Biochemist: The target is a bacterial YgjP-like metallopeptidase domain-containing protein: MNEIPYEIVRSNRKTLALTIDSEAKLVVRAPMRLGEDVIRDFIKKKARWITDKQRQVSDYATKQSAFVLEDGENVLYFGKSYAVLRKAVQEVTTEGNFLLVPEDMTLEGFGKWMKAQGETVISERVDYYANLMGVKYASVKMSEAKRRWGSCGAGNTLNFAWRLVMCPQSVIDYVVVHELSHITYKDHSSKFWTRVATVMPSYKEAQDWLRLNRKLMEVI

The starting design is a 63-residue minibinder: MKVEAKNQEESAIIVEALEARIKYLRRKLRESKSDAEAERTYNDINESKDLIMQALTTQQVEI

Predicted complex (target, then binder):
């Protein structure tokens, strides 16, 4: 017998309320002085409702996390959320808040297009910052990784997740500078971070952006 | 004071109707003839998705 996990939020209210949030977590809103035994009894009474709603919310969230190339679906591109719209165009292009996609484009074709855009911009930014920072790299490669944005190998081979093309340029630049700094400093010492901060004083804003938008970048 | 069973059944009906509405709105978006129409239709899709989540997260209250 397993109790349903919950969080209690107490306030100046007169009623007990059960809330299932968008992460399918049970949040109980309770009066300041209501005994937890009363709360647990109410949860037991509503256990089927809670479990069914948690499953429904989780299932819907899973559906919404899977990207499909359909009209009105959102995709991040250079830090802006575009809505996909199939039109009579020869190649993917932007118009206002829409990413116009050829009518016959497959999801695979769209993914290849995104990767090509990422390779072009990331390669250009690596070259720019390598010159600025006075470092030499062996090569730049694109990665399919969803958990790591970049790496610097032992031979100064740089790898970058093509999904970085979804980021604002300042965030792309941060990851580029991060990996180029590894040519000189192989760990995340204070010297490494001083190097990063010298080139990009606002690098923590880029870290925050990546943390907040990770799930949206994983959908393709 | 409590309508949990009716609320659950009503929630399922609402979700199904909103999903059908989203299918219609996607077709309307594709067929839109102006940027303004496309934007309104896109907003309607997102609003319908938000309403689905609201229907799924209905609270239970005991007095």
């Amino acid at each position: 017998m397993n109790e349903i996990p919950y969080e209690i939020v107490r306030s100046n209210r007169k009623t007990l309320a059960l809330t299932i949030d968008s992460e399918a977590k049970l949040v109980v809103r309770a009066p300041m002085r209501l005994g937890e035994d009363v709360i647990r009894d109410f949860i037991k009474k509503k256990a089927r409702w809670i479990t069914d709603k948690q499953r429904q919310v989780s299932d819907y969230a899973t559906k919404q996390s899977a990207f499909v190339l359909e009209d009105g679906e959102n995709v991040l591109y250079f830090g802006k959320s575009y809505a996909v719209l199939r039109k009579a165009v020869q190649e993917v292009t932007t118009e206002g808040n829409f990413l116009l996609v050829p009518e016959d484009m497959t999801l695979e074709g769209f993914g290849k297009w995104m990767k090509a855009q990422g390779e072009t911009v990331i390669s250009e930014r690596v070259d720019y910052y390598a010159n600025l920072m006075g470092v030499k790299y062996a090569s730049v490669k694109m990665s399919e990784a969803k958990r790591r944005w970049g790496s610097c190998g032992a031979g100064n081979t740089l790898n970058f997740a093509w999904r970085l093309v979804m980021c604002p340029q300042s965030v792309i630049d941060y990851v580029v500078v991060h990996e180029l700094s590894h040519i000189t400093y192989k760990d995340h010492s204070s010297k490494f971070w001083t190097r990063v901060a010298t080139v990009m004083p606002s690098y923590k804003e880029a870290q925050d952006w990546l943390r907040l938008n990770r799930k949206l970048m994983e959908v393709i | 004071m409590k309508v949990e069973a009716k609320n659950q059944e009503e929630s399922a009906i609402i979700v199904e109707a909103l999903e059908a509405r989203i299918k219609y709105l996607r077709r309307k978006l594709r067929e839109s003839k102006s940027d303004a129409e496309a934007e309104r239709t896109y907003n309607d899709i997102n609003e319908s998705k938000d309403l689905i989540m609201q229907a799924l997260t209905t609270q239970q209250v005991e007095i």

Where do they meet?

Structural biologist: The binder's two helices cover a patch that includes the target's acidic Glu70, Asp71 and Glu73 and aromatic Phe98. The second helix also rests on target Tyr60, and the binder's tail runs alongside target Leu16 to Thr19. All the structures and binding outcomes here are predicted, not measured.

Biochemist: How does the I63A mutant stack up against the starting design?

Structural biologist: It is predicted to come out ahead, and becomes the running best. At the tail's tip, Ile63 only grazes target Thr15. Ala63 packs against target Phe42 and makes a backbone hydrogen bond with target Leu16, both previously the job of binder Glu62. Nearby binder residues gain contacts too, so the smaller side chain may let the tail settle differently.

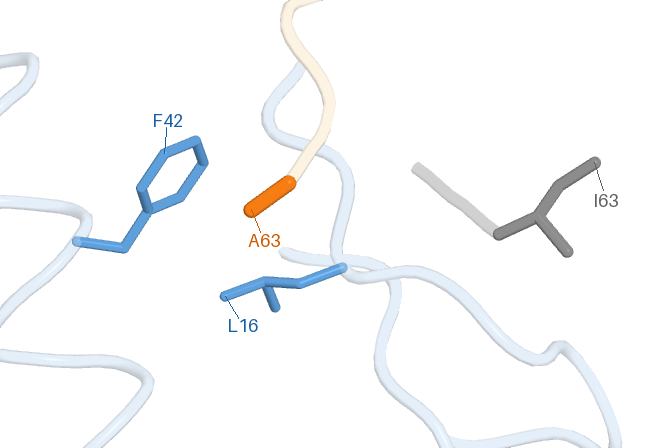
I63A beside target Leu16 and Phe42, with the old binder overlaid on the new pose, the old side chain gray, the new one orange and target residues blue. In every panel, a dashed line is a polar contact in that particular model; the text goes by what most predictions agree on, which may be fewer bonds.

Biochemist: Is A38G predicted to improve on the running best?

Structural biologist: No, it is roughly equal, so Ala38 stays. Its methyl group, on the second helix, rests against target Phe98, which glycine hardly reaches. That small contact seems to matter little.

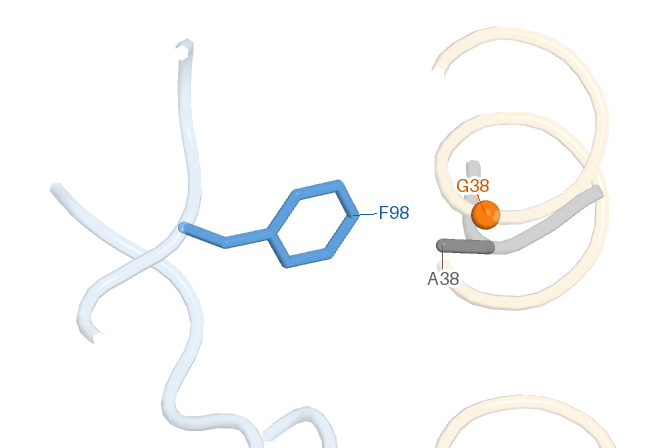
A38G beside target Phe98.

Biochemist: Does E62T strengthen or weaken binding?

Structural biologist: Neither; predicted binding stays about the same, and Glu62 remains. Threonine keeps the tail's contact with target Ala17 but gives up a salt bridge to target Arg13 and a hydrogen bond to target Thr15. Competition from water may make those links worth little.

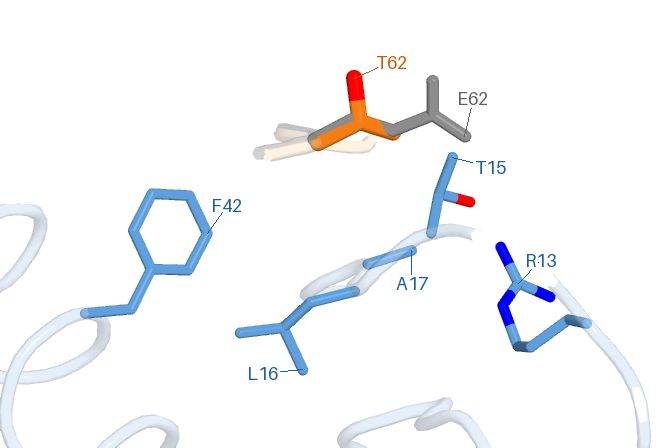
E62T with target Arg13, Thr15, Leu16, Ala17 and Phe42.

Biochemist: Is Q59V likely to make the binder stickier?

Structural biologist: Yes, it is predicted to be stickier, and the swap is carried forward. In the tail, Gln59 touches target Trp49 and Lys53 and hydrogen-bonds to the lysine. Valine keeps only the packing against Lys53. Elsewhere, binder Lys49 gains a hydrogen bond with target Tyr60, while binder Glu19 loses a salt bridge to target Lys63. The contacts don't clearly explain the gain, though a compact, branched residue may steady the tail.

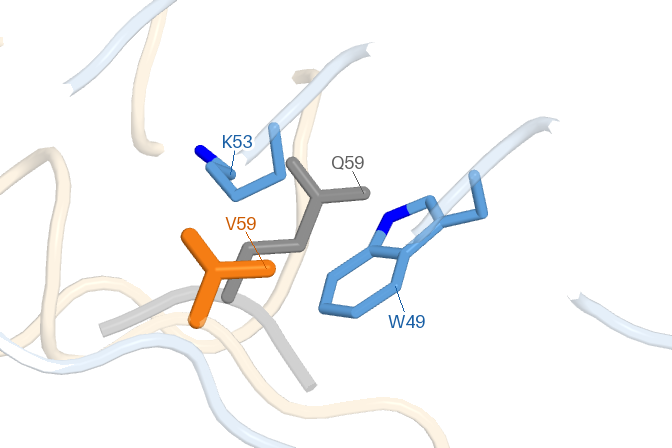
Q59V with target Trp49 and Lys53.

Biochemist: How does I52F alter the interaction?

Structural biologist: The predicted interaction is greatly diminished, so Ile52 stays. Both side chains reach from the second helix to target Tyr60, and binder Leu56 even gains contact with target Val57. Nothing there explains the drop, but a rigid ring may be too bulky for the space.

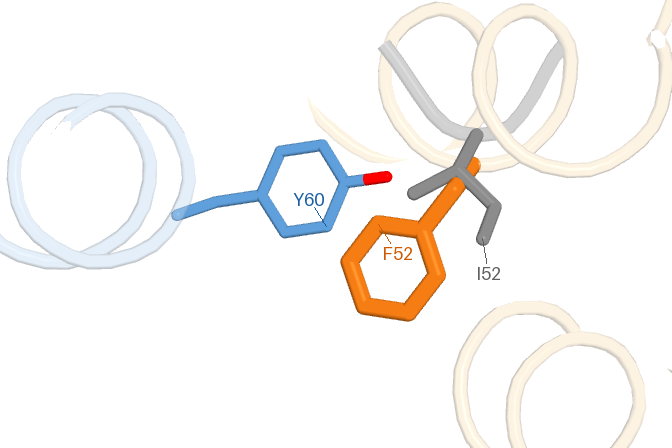
I52F beside target Tyr60.

Biochemist: Where does I52Y stand against the running best?

Structural biologist: Behind it in the predictions, so it is set aside. Tyrosine also lies against target Tyr60, with the same added contact for binder Leu56. It costs less than phenylalanine, but ring size is again a plausible problem.

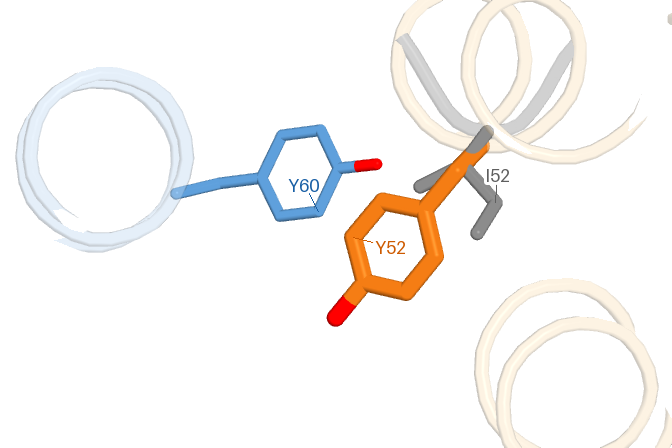
I52Y beside target Tyr60.

Biochemist: Is V59M an improvement?

Structural biologist: No, it is a predicted step backward, and Val59 stays. Methionine keeps valine's contact with target Lys53 and adds target Trp49. Like glutamine, it is long and flexible, and holding it in place may cost more than the extra contact repays.

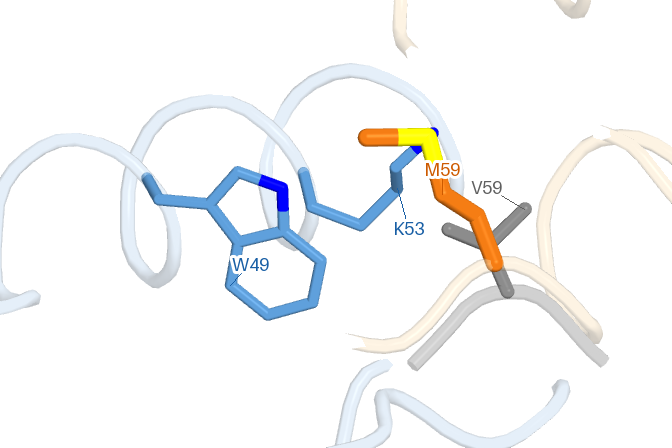
V59M with target Trp49 and Lys53.

Biochemist: Would R26D make binding stronger or weaker?

Structural biologist: It is predicted to weaken it, so Arg26 stays. From the first helix, arginine forms salt bridges with target Glu70 and Glu73 and hydrogen-bonds to the backbone of target Asp71. Aspartate trades these for a hydrogen bond to target Asn74, and binder Leu29 and Arg30 lose contacts too. A negative charge probably suits this acidic patch poorly.

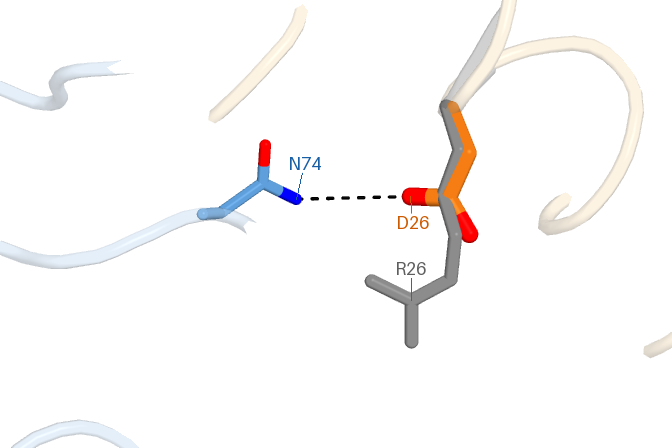
R26D beside target Asn74, with the old binder overlaid on the new pose.

Biochemist: Is the R26G mutant likely to be stickier?

Structural biologist: No, it is expected to be less sticky, and is dropped. Glycine merely brushes target Asp71, and arginine's salt bridges are gone. Since glycine adds no negative charge, losing arginine's contacts may explain both mutants, although glycine can also loosen a helix.

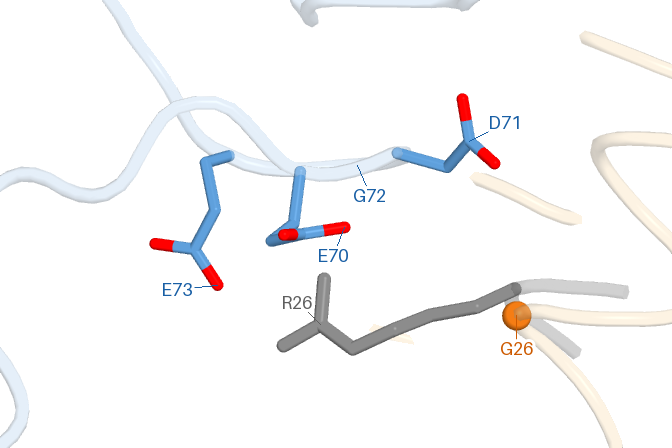
R26G with target Glu70, Asp71, Gly72 and Glu73.

Biochemist: What does I52V do to the interaction?

Structural biologist: It leaves the predicted interaction essentially unaltered, and Ile52 remains. Valine is one carbon smaller, branches in the same way and still meets target Tyr60, which apparently suffices.

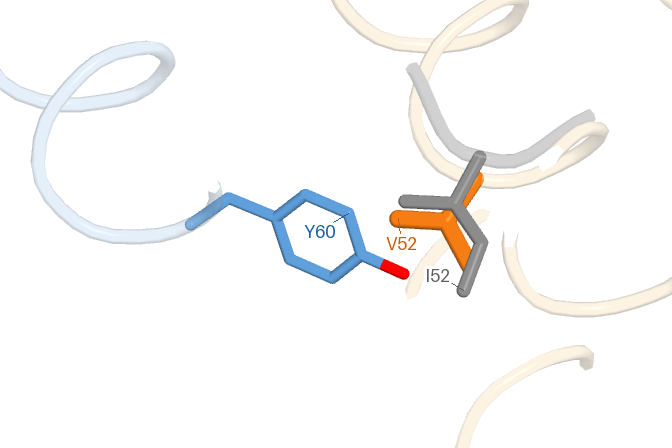
I52V beside target Tyr60.

Biochemist: How does I52M compare with the running best?

Structural biologist: It is predicted to fall behind, and isn't kept. Methionine still touches target Tyr60, but neighbouring binder Met53 loses contact with target Val57. Taken together, the swaps here suggest that a compact, branched shape matters beyond simply being hydrophobic.

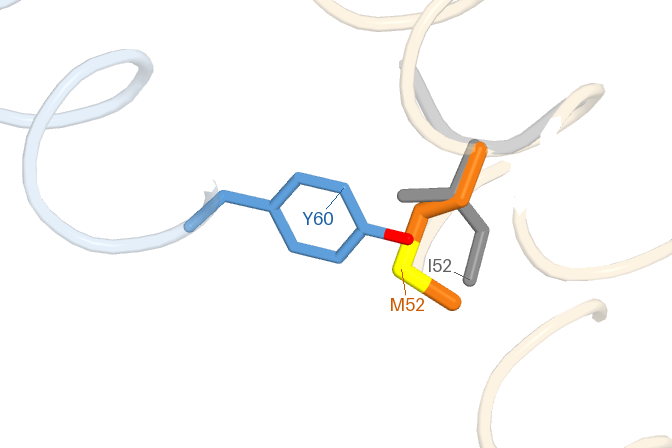
I52M beside target Tyr60.

Biochemist: Is R30N predicted to be an improvement?

Structural biologist: No, roughly equal, so Arg30 stays. This first-helix arginine forms a salt bridge with target Asp71 but sits near the positive target Arg86. Asparagine hydrogen-bonds to Asp71 and to the backbone of Arg86 instead. Losing an attraction and a repulsion together may cancel out.

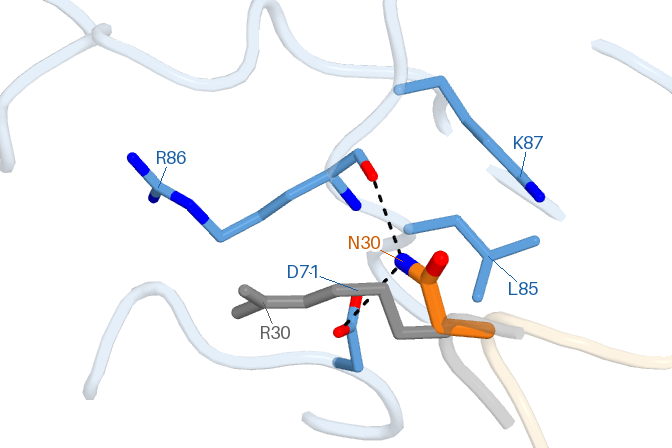
R30N with target Asp71, Leu85, Arg86 and Lys87.

Biochemist: Does Q8E strengthen or weaken binding?

Structural biologist: It is predicted to strengthen it, and joins the running best. Gln8, in the first helix, hydrogen-bonds to target Lys53. Glutamate makes that a salt bridge, and also packs against and hydrogen-bonds to target Trp49. The two side chains have nearly the same shape, so the complementary charge is the likely cause.

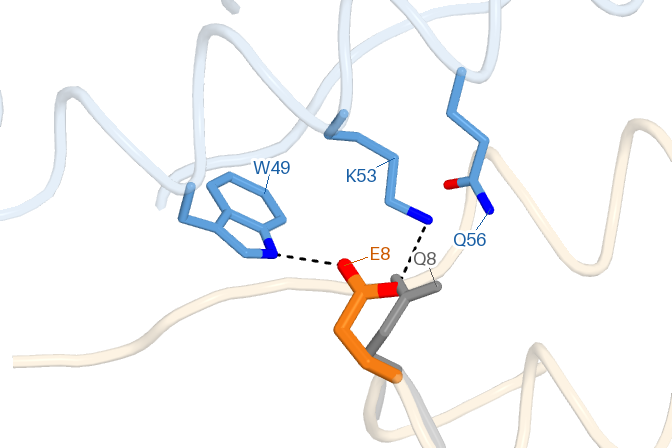
Q8E with target Trp49, Lys53 and Gln56.

Biochemist: Should E39M make the binder stickier?

Structural biologist: No, binding is expected to be about unchanged, and Glu39 stays. Methionine keeps this second-helix position against target Phe98 but loses the hydrogen bond to target Asn97, which appears dispensable.

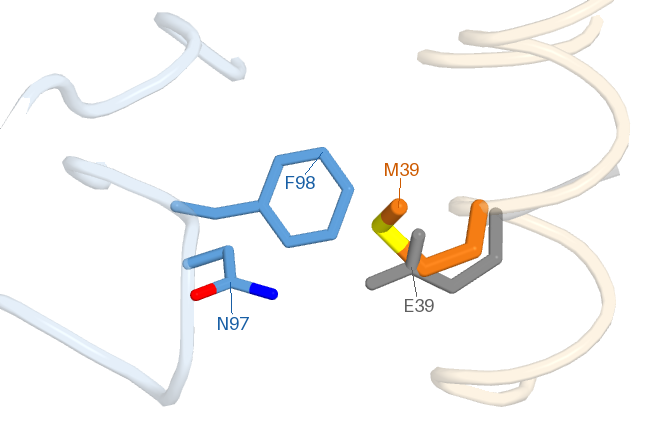
E39M with target Asn97 and Phe98.

Biochemist: How does Y42L affect the interaction?

Structural biologist: The computed interaction is much the same, so Tyr42 remains. From the second helix, tyrosine covers target Gly72, Asn74, Ala83 and Phe98 and hydrogen-bonds to Asn74. Leucine reaches only Gly72 and Ala83. The contacts don't explain why that loss is tolerated.

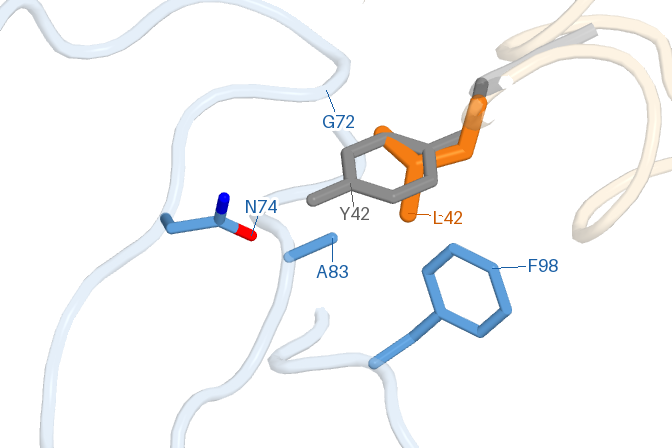
Y42L with target Gly72, Asn74, Ala83 and Phe98.

Biochemist: How does Q60K stack up against the running best?

Structural biologist: Roughly level in the predictions, and Gln60 stays. In the running best, this tail residue only skims the target. Lysine brings a positive charge near target Arg13, while binder Lys49 gains a hydrogen bond to target Gln64. These effects may be small or offset each other.

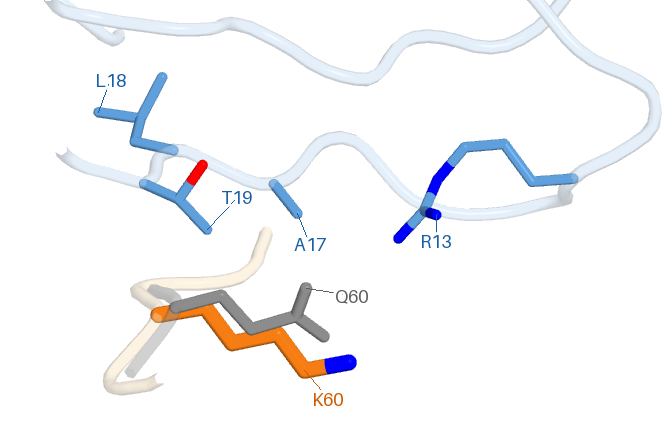
Q60K with target Arg13, Ala17, Leu18 and Thr19.

Biochemist: Does V59F improve on the running best?

Structural biologist: No, it is predicted to be a large step backward, so Val59 stays. Valine now sits lightly among target Leu18, Thr19, Trp49 and Lys53. Phenylalanine packs against Trp49, but binder Thr57 loses contact with target Ser22, and binder Glu62 loses its hydrogen bond to target Thr15. Although binder Gln60 gains contacts, the ring may push the tail out of its preferred position.

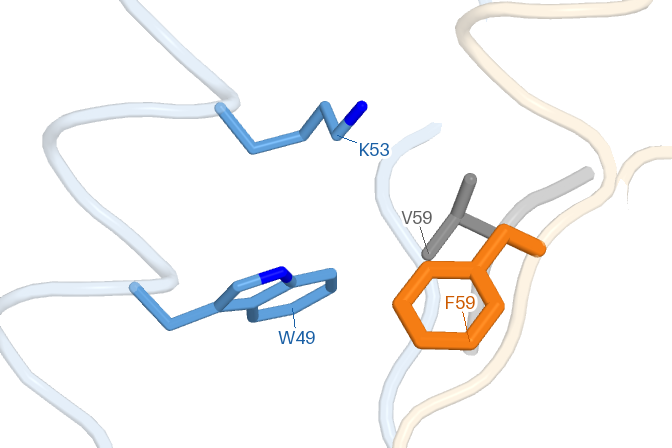
V59F with target Trp49 and Lys53.

Biochemist: Is S11R predicted to strengthen or weaken binding?

Structural biologist: It is predicted to weaken it sharply, and Ser11 stays. This first-helix serine scarcely reaches target Lys53, whereas arginine presses a like charge against it. Contacts also rearrange around binder Leu56, Thr57 and the tail. Repulsion and bulk probably both contribute.

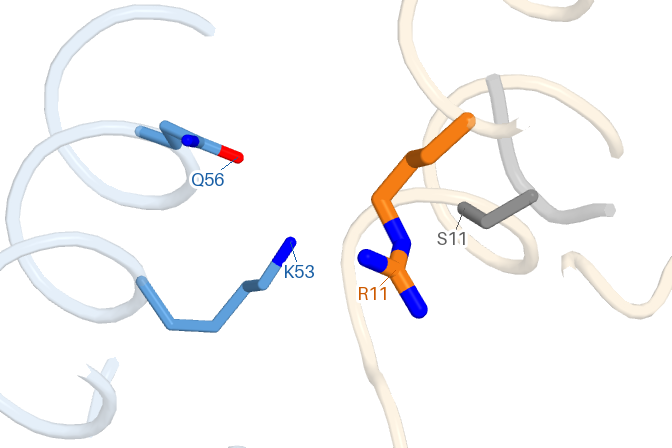
S11R with target Lys53 and Gln56.

Biochemist: Which design is best overall?

Structural biologist: The one carrying I63A, Q59V and Q8E. It is predicted to bind far better than the start, with a confidently modelled interface: MKVEAKNEEESAIIVEALEARIKYLRRKLRESKSDAEAERTYNDINESKDLIMQALTTVQVEA

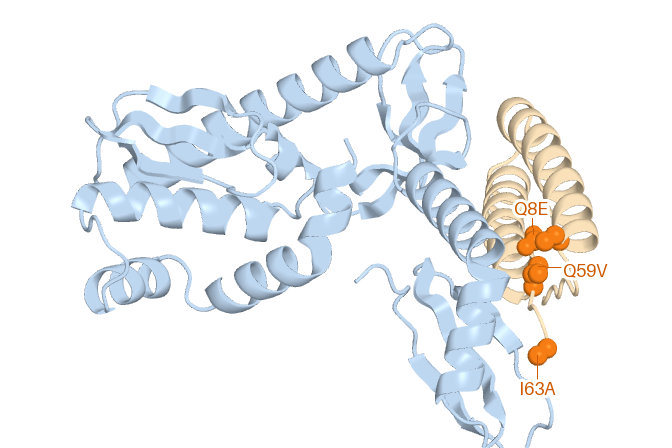
The final complex, with the target pale blue, the binder pale orange and the side chains changed by I63A, Q59V and Q8E as orange spheres.

Biochemist: So what does this target want from a binder?

Structural biologist: The predictions favor matched charges: binder Arg26 against target Glu70 and Glu73, and binder Glu8 beside target Lys53 and Trp49. They also favor compact hydrophobic residues on the binder: isoleucine or valine at 52 against target Tyr60, valine at 59, and alanine at 63, where the tail's backbone pairs with target Leu16. Binder positions 30, 38, 39, 42, 60 and 62 each tolerate the one swap tried.

They disfavor aspartate or glycine at binder position 26, arginine at 11, aromatic rings or methionine at 52, and long or bulky side chains at 59. At those last two positions, shape appears to count for more than extra contact.